Interviewer: The target is a bacterial acyltransferase: MKTFSPSAQIKIGNGVGVNGVSITARTKTISIGDGTIIAANVCIMDSDFHSIFPPENRLTNPGLELDSDVIIGKNVWIGTRAVILKGVTIGDNSVIAAGSVVTRSIPENSIAGGVPATVKKSIFPKEVSKRKI

The starting minibinder is: SDRPAIINIDLNLDYRGGDTNKEVVEYLANEVAENLSGYSDVELEQISDDRAKITARYEDHEVTISFYYDDDTITIKLE

The two are predicted to dock like this:
């Protein structure tokens, strides 16, 4: 029996508070940055666990090559029952509304939500993307 | 057929300030050990204030789950 099973990792920063989060790491890294708060019943996973295509391979191809890191930044707030899918990065200071399904990365300093989640507003209005202040 | 081992944990970490390295590592290792679905022969060893190890069997494989507290970060690693 030979399978390649890259080491799965979960990294939890300082001052993180979680309350009943389900974290499933198979082959990649799921990291949670310092000070992040994750409310109850959130699910975070690095994989879909099955191949979408072709349908006939669904039970026989676990889709290992499609696994991707999940990176939760610093000082993020993830609302209750949100789902964070493979390959997502949530930038620092961002807020994920309760019940959201996050399928794409969310930039820093943002409030995002929905199914699928989209950015609703910036926490720091009047951001000038080409200038440092 | 055999599948890759998976870290699937249901984590409650309700305390954020005041905890020592030992307290955090010990808490997480025990939470993981108590919630290992699909594993058998689960054995937890606290190696130091900053390190713990779980050995267990998953679908006929022996696996190791290592806990490292380093640079204010806890790493849980399947090996």
């Amino acid at each position: 029996m030979k399978t390649f099973s890259p080491s799965a990792q979960i990294k939890i920063g300082n001052g993180v508070g979680v309350n009943g989060v389900s974290i499933t790491a198979r082959t990649k890294t799921i990291s949670i940055g310092d000070g992040t708060i994750i409310a109850a019943n959130v699910c975070i996973m690095d994989s879909d666990f099955h191949s979408i295509f072709p349908p006939e391979n669904r039970l026989t191809n676990p889709g290992l090559e499609l696994d991707s890191d999940v990176i939760i930044g610093k000082n993020v707030w993830i609302g209750t029952r949100a789902v964070i899918l493979k390959g997502v990065t949530i930038g620092d200071n961002s807020v994920i509304a309760a019940g959201s399904v996050v399928t794409r990365s969310i930039p820093e300093n943002s409030i995002a939500g929905g199914v699928p989640a989209t950015v609703k507003k910036s926490i720091f209005p009047k951001e000038v993307s080409k200038r440092k202040i | 057929s055999d599948r890759p081992a998976i870290i699937n944990i249901d984590l409650n970490l309700d305390y954020r300030g005041g905890d020592t390295n030992k307290e955090v590592v010990e808490y997480l290792a025990n939470e993981v050990a108590e919630n290992l679905s699909g594993y058998s022969d689960v054995e937890l060893e606290q190696i130091s204030d900053d390190r713990a190890k779980i050995t267990a069997r998953y679908e006929d494989h022996e696996v190791t789950i290592s806990f490292y507290y380093d640079d204010d970060t806890i790493t849980i690693k399947l090996e």

Designer: All structures and binding effects here are computed predictions, not measurements.

Interviewer: Give me a call on a binder with tyrosine in place of Ile7, glutamate in place of Leu11 and glutamine in place of Arg16: keep, cut or indifferent?

Designer: Cut; predicted binding worsens sharply, and no reliable complex emerges. In the starting design, our baseline, Ile7 and Leu11 hydrogen-bond to the target's backbone and rest against its Ile10 and Val18, respectively. Bulk or charge may disrupt that greasy fit, though no substitution is isolated.

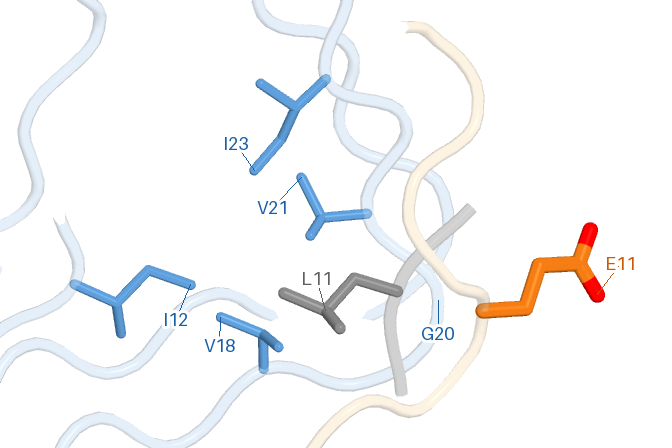
Glutamate in place of Leu11, overlaid on the earlier pose near target Val18, Gly20 and Val21, with the old side chain gray, the new orange and the target blue. Each close-up shows one of several predicted models, with close polar atoms joined by dashes; the description keeps to bonds found in a majority of the models.

Interviewer: Is a mutant with threonine in place of Tyr69 and glutamate in place of Ile76 worth synthesizing for tighter binding?

Designer: No, it is predicted to bind far worse, again without a dependable pose. Tyr69 has no stable target contact, but Ile76 pairs with the backbone of target Ile10. A charge beside that hydrophobic residue is a plausible culprit.

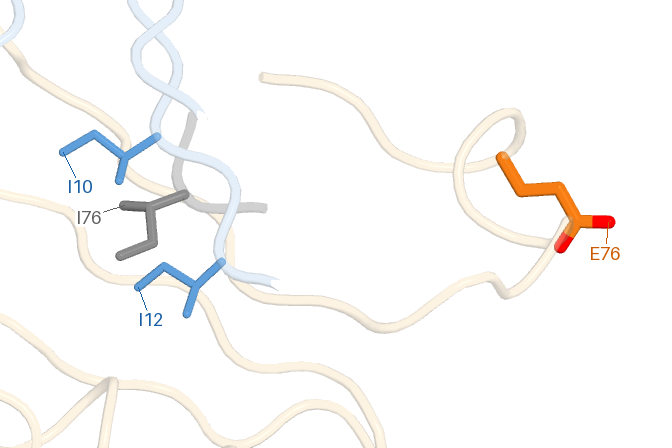
Glutamate in place of Ile76, overlaid on the earlier pose near target Ile10 and Ile12.

Interviewer: What are threonine in place of Asp10 and proline in place of Tyr15 likely to do?

Designer: Greatly enhance predicted binding, so this becomes the baseline. The old residues only graze the target, whereas Thr10 settles against its Gly20 and Pro15 against its Gly17. Binder Leu13 also gains contact with target Ile12 and Val18. Glycines leave backbone exposed, which may favor compact partners, but the credit belongs to the pair.

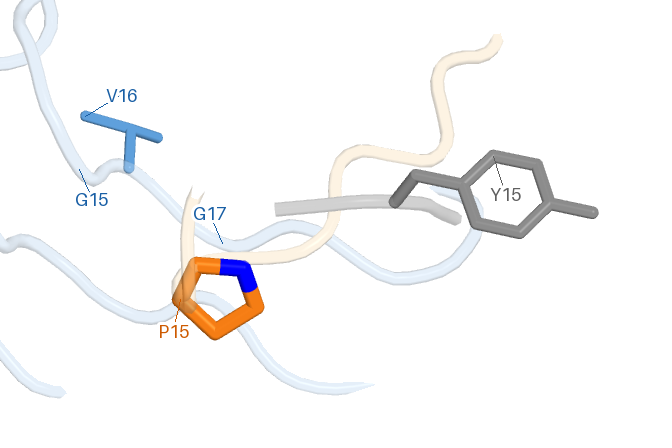
Proline in place of Tyr15 near target Gly15, Val16 and Gly17, with the old binder overlaid on the new pose.

Interviewer: Keep or cut glutamate in place of Asp14 and phenylalanine in place of Pro15?

Designer: Cut; modelled binding falls steeply. Glu14 finds no lasting partner, Phe15 lacks proline's fit against target Gly17, and binder Leu13 loses target Ile12. As with the original tyrosine, an aromatic ring seems poorly suited to this loop.

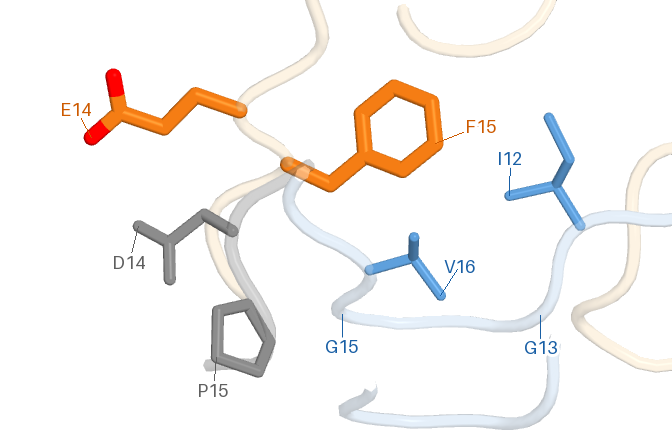
Phenylalanine in place of Pro15 and glutamate in place of Asp14 near target Ile12, Gly13, Gly15 and Val16, with the old binder overlaid on the new pose.

Interviewer: Is it worth making leucine in place of Ile7, phenylalanine in place of Leu13 and alanine in place of Asp72?

Designer: No, I expect much weaker binding. Leu7 loses target Ala8, and Phe13 keeps its backbone bond but stops nestling against target Ile12 and Val18. Ala72 adds a backbone bond to target Asn14, yet the pose shifts, suggesting that hydrophobic shape matters.

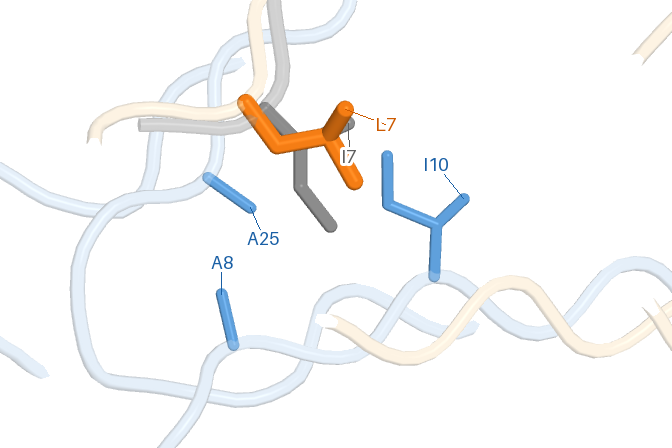
Leucine in place of Ile7 near target Ala8, Ile10 and Ala25.

Interviewer: What should proline in place of Ile6, arginine in place of Lys77 and lysine in place of Leu78 do?

Designer: Likely nothing; predicted binding is about level, so the baseline stays. Arg77 adds hydrogen bonds to target Ser7 and Gln9, and Lys78 reaches the backbone of target Pro6 and Arg26. But Pro6 of the binder lacks isoleucine's contact with target Phe49. Gains and losses may cancel.

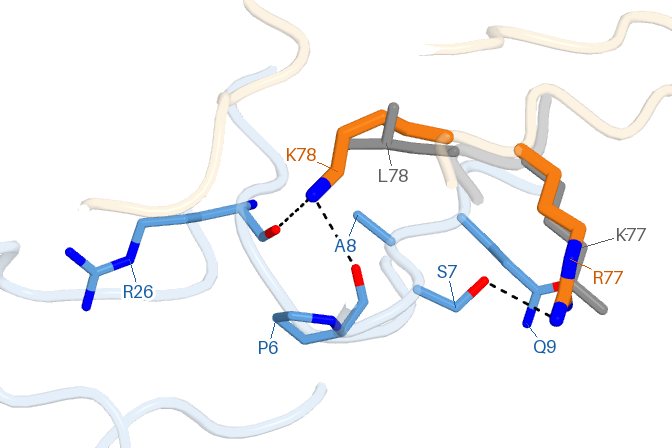
Lysine in place of Leu78 and arginine in place of Lys77 near target Pro6, Ser7, Gln9 and Arg26.

Interviewer: Your call on asparagine in place of Asp2 and valine in place of Ile9?

Designer: Keep; computed binding improves, and both enter the baseline. Position 2 has no persistent target contact either way. Val9 retains the backbone bond to target Ile23 but gives up contact with target Ile10. The contacts don't explain the gain.

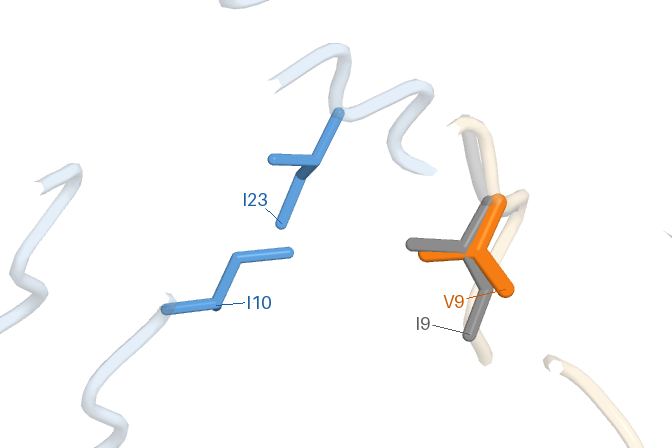
Valine in place of Ile9 near target Ile10 and Ile23.

Interviewer: Would you synthesize tyrosine in place of Leu11 with valine in place of Pro15?

Designer: No, it is predicted to bind far worse, with no trustworthy pose. Leu11 normally bonds to the backbone of target Gly20 and Val21, while Pro15 lies against target Gly17. Tyrosine could crowd the strand pairing, or valine could loosen the loop.

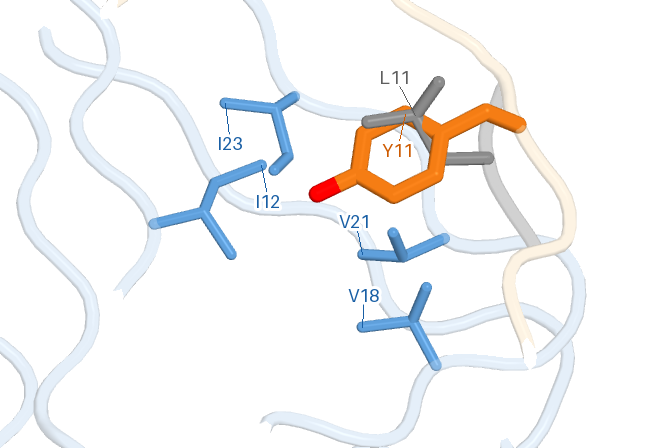
Tyrosine in place of Leu11 near target Ile12, Val18, Val21 and Ile23.

Interviewer: What do you expect from asparagine in place of Thr10 and glutamine in place of Tyr68?

Designer: Diminished binding, by prediction. Asn10 stays against target Gly20 and even adds a hydrogen bond. However, Gln68 loses tyrosine's faint touch on target Gln9, and binder Thr73 and Thr75 lose interactions with target Lys11. Tyr68 may help support their strand.

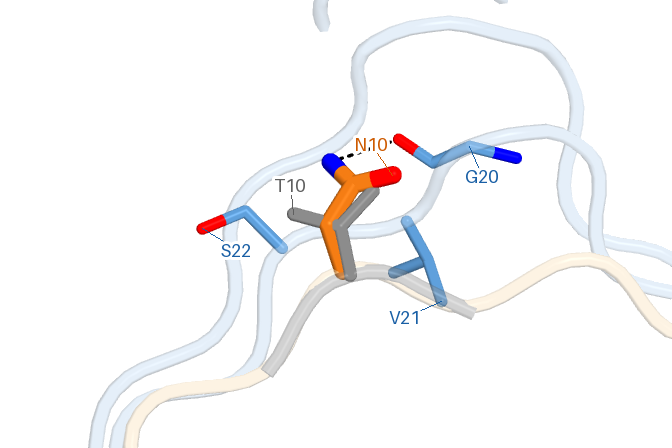
Asparagine in place of Thr10 near target Gly20, Val21 and Ser22.

Interviewer: Keep or cut phenylalanine in place of Ile74 and serine in place of Thr75?

Designer: Cut; predicted binding drops a long way. Phe74 preserves the contacts with target Ile12, but Ser75 loses both the hydrogen bond and the close fit with target Lys11. Threonine's methyl group may hold its hydroxyl in position, though phenylalanine's bulk could also hurt.

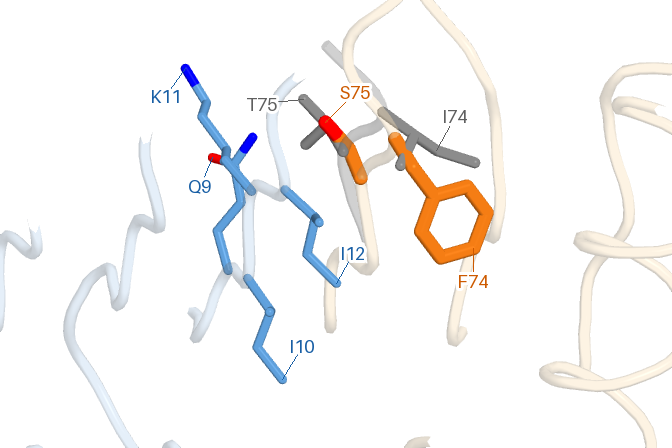
Phenylalanine in place of Ile74 and serine in place of Thr75 near target Gln9, Ile10, Lys11 and Ile12.

Interviewer: Is tryptophan in place of Pro4 with tyrosine in place of Leu78 worth making?

Designer: No, the model has it binding worse. Trp4 trades target Thr27 for Pro62. Tyr78 leans on target Ser7, but loses leucine's backbone hydrogen bond there and its snug contact with target Ala8. The larger rings seem to rearrange contacts without improving the fit.

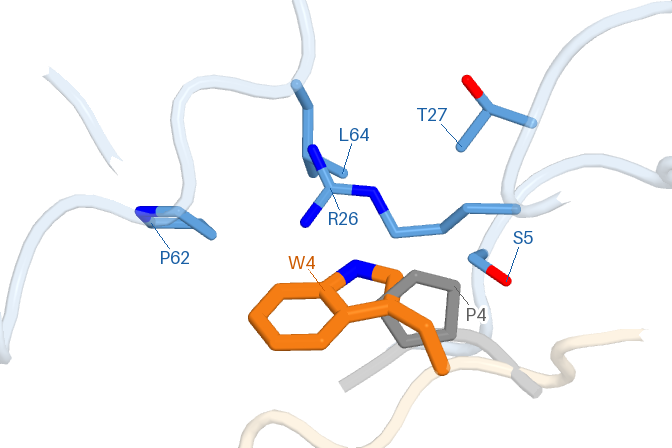
Tryptophan in place of Pro4 near target Arg26, Thr27, Pro62 and Leu64.

Interviewer: What are valine in place of Ile6, threonine in place of Asn8 and glutamate in place of Tyr68 likely to do?

Designer: Diminish predicted binding severely. Thr8 still hydrogen-bonds to target Thr24, but the shorter Val6 misses target Phe49. With Tyr68 replaced, binder Thr73 and Thr75 again lose interactions with target Lys11. Several losses may be adding up.

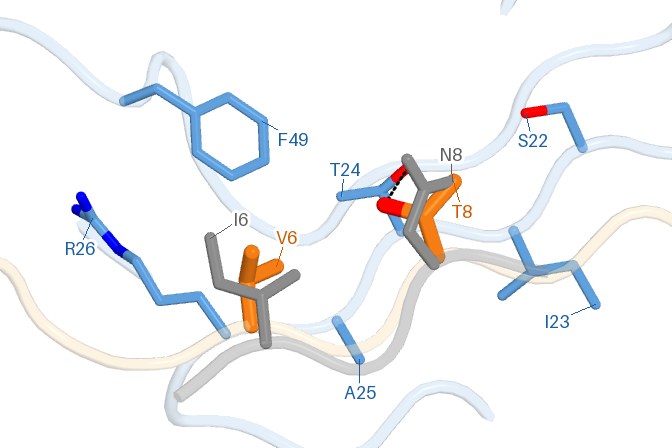
Valine in place of Ile6 and threonine in place of Asn8 near target Thr24, Arg26 and Phe49.

Interviewer: Your call on isoleucine in place of Leu13 and asparagine in place of Lys77?

Designer: Cut; modelled binding is much worse. Ile13 still meets target Ile12 and Val18, and Asn77 still meets target Gln9. Binder Thr75 loses its hydrogen bond to target Lys11, but that hardly explains so large a drop.

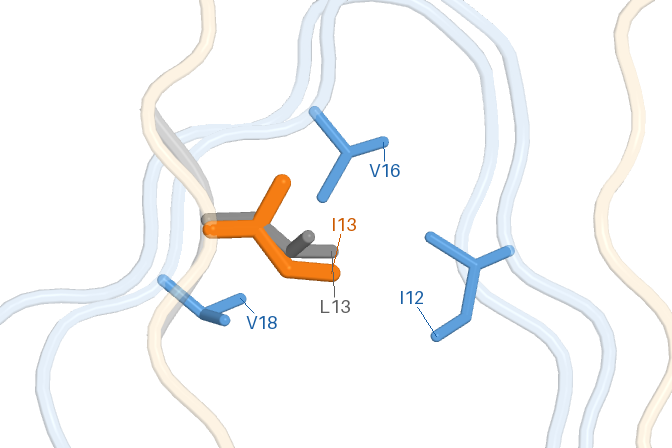
Isoleucine in place of Leu13 near target Ile12, Val16 and Val18.

Interviewer: Would you make asparagine in place of Leu13 with glutamine in place of Glu79?

Designer: No, I expect far weaker binding. Position 79 stays out of steady contact, while Asn13 loses target Ile12 and merely brushes target Val18, without the backbone bond. Binder Thr10, Asn12 and Pro15 lose contacts too, so leucine probably anchors this whole stretch.

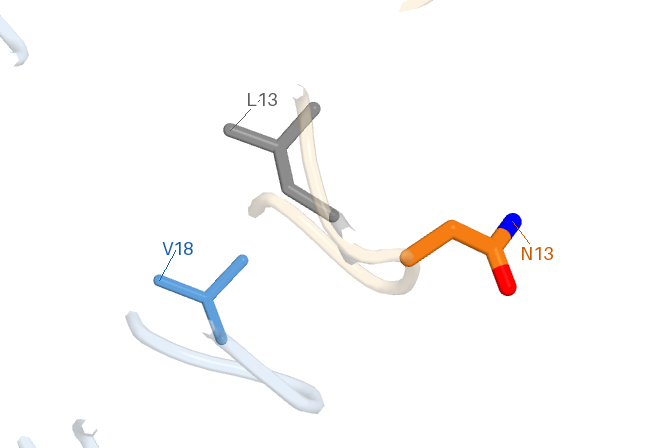
Asparagine in place of Leu13 near target Val18, with the old binder overlaid on the new pose.

Interviewer: What about asparagine in place of Leu13 alongside valine in place of Ile76 and lysine in place of Leu78?

Designer: That also diminishes predicted binding greatly. Asn13 again lets go of the hydrophobic patch, and Val76 keeps its backbone bond to target Ile10 but loses side-chain contact. Lys78's bonds to target Pro6 and Arg26 apparently cannot compensate.

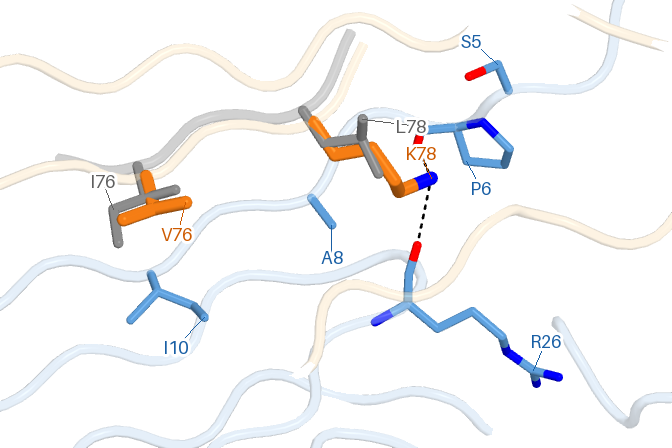
Lysine in place of Leu78 and valine in place of Ile76 near target Pro6, Ala8, Ile10 and Arg26.

Interviewer: Keep or cut valine in place of Ile6 with glutamine in place of Tyr68?

Designer: Cut; computed binding worsens. Val6 touches target Arg26 but again falls short of Phe49. The same interactions with target Lys11 disappear as in the earlier Tyr68 mutants, which suggests an indirect role for that tyrosine.

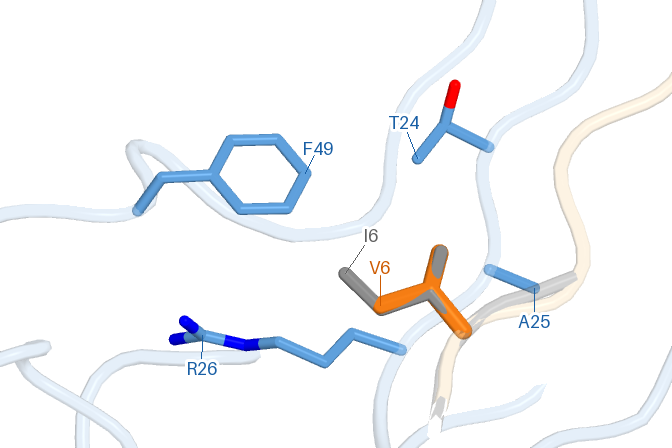
Valine in place of Ile6 near target Arg26 and Phe49.

Interviewer: Is lysine in place of Asp72, arginine in place of Lys77 and lysine in place of Leu78 worth synthesizing?

Designer: Yes, it is predicted to bind better and becomes the baseline. Lys72 stays against target Asn14, Arg77 adds a hydrogen bond to target Gln9, and Lys78 bonds to the backbone of target Pro6 and Arg26. Long hydrogen-bond donors seem to suit this polar edge. Unlike the earlier Arg77 and Lys78 mutant, this one retains Ile6, but positions 2, 9 and 72 differ too.

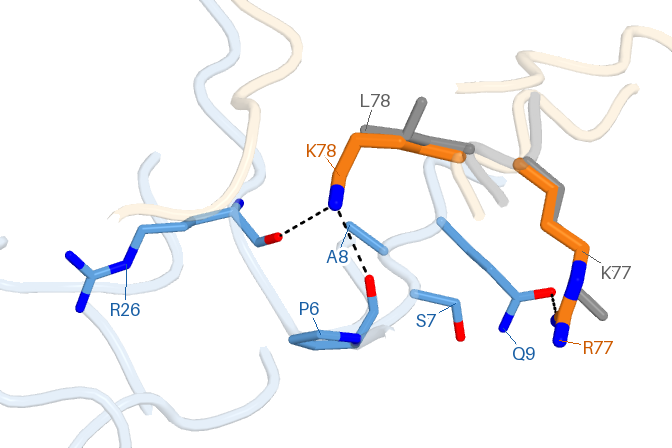
Lysine in place of Leu78 and arginine in place of Lys77 near target Pro6, Ala8, Gln9 and Arg26.

Interviewer: What are leucine in place of Asn8 and valine in place of Ala56 likely to do?

Designer: Weaken predicted binding a great deal. Leucine's side chain cannot replace asparagine's hydrogen bond to target Thr24, and only skims the surface. Val56 has no regular target contact, though it might disturb the binder's fold.

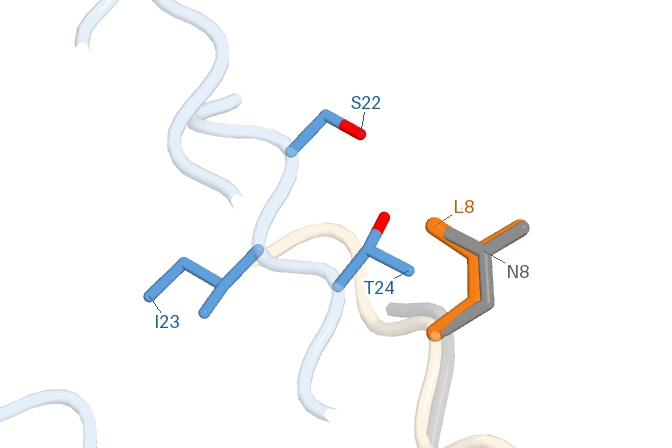
Leucine in place of Asn8 near target Ser22, Ile23 and Thr24.

Interviewer: Your call on threonine in place of Glu43, aspartate in place of Ser66 and leucine in place of Ile74?

Designer: Cut; predicted binding worsens. Positions 43 and 66 never steadily engage the target. Leu74 gains side-chain contact with target Ile12, but neighboring Thr75 loses its grip on target Lys11, which may outweigh that.

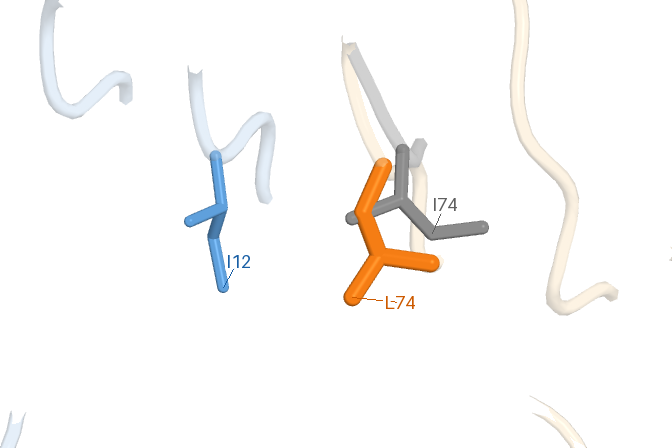
Leucine in place of Ile74 near target Ile12.

Interviewer: Which design comes out best?

Designer: The one carrying Asn2, Val9, Thr10, Pro15, Lys72, Arg77 and Lys78. It is predicted to bind far better than the start, with a confidently modelled interface: SNRPAIINVTLNLDPRGGDTNKEVVEYLANEVAENLSGYSDVELEQISDDRAKITARYEDHEVTISFYYDDKTITIRKE

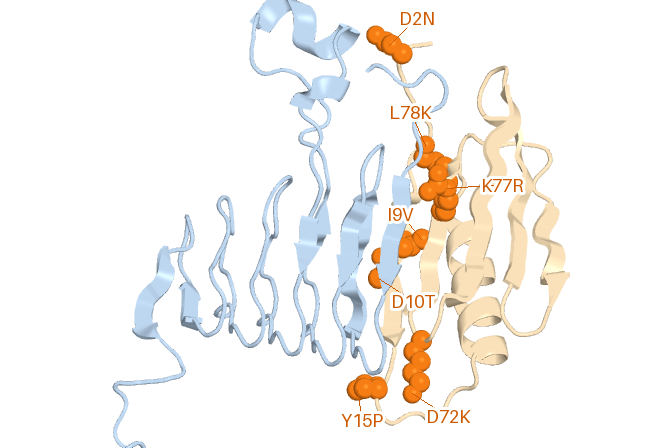
The final complex, with the target pale blue, the binder pale orange and side chains that differ from the start as orange spheres.

Interviewer: So what does this target want from a binder?

Designer: The predictions favor two strands pairing with its backbone: binder residues 7 to 13 along target Val18 to Ala25, and 74 to 78 along target Ala8 to Ile12. They favor aliphatic side chains at binder positions 7, 9, 11, 13, 74 and 76, especially Leu13 against target Ile12 and Val18, plus Ile6 reaching target Phe49. Compact Thr10 and Pro15 suit the target's glycines. Binder Asn8, Thr75, Arg77 and Lys78 supply side-chain hydrogen bonds, and Tyr68 appears to lend support.

The predictions argue against charged, polar or aromatic replacements at those aliphatic positions, an aromatic ring at 15, and disturbing the contacts with target Lys11 or Thr24. Since every mutant combines substitutions, each single-position preference remains an inference.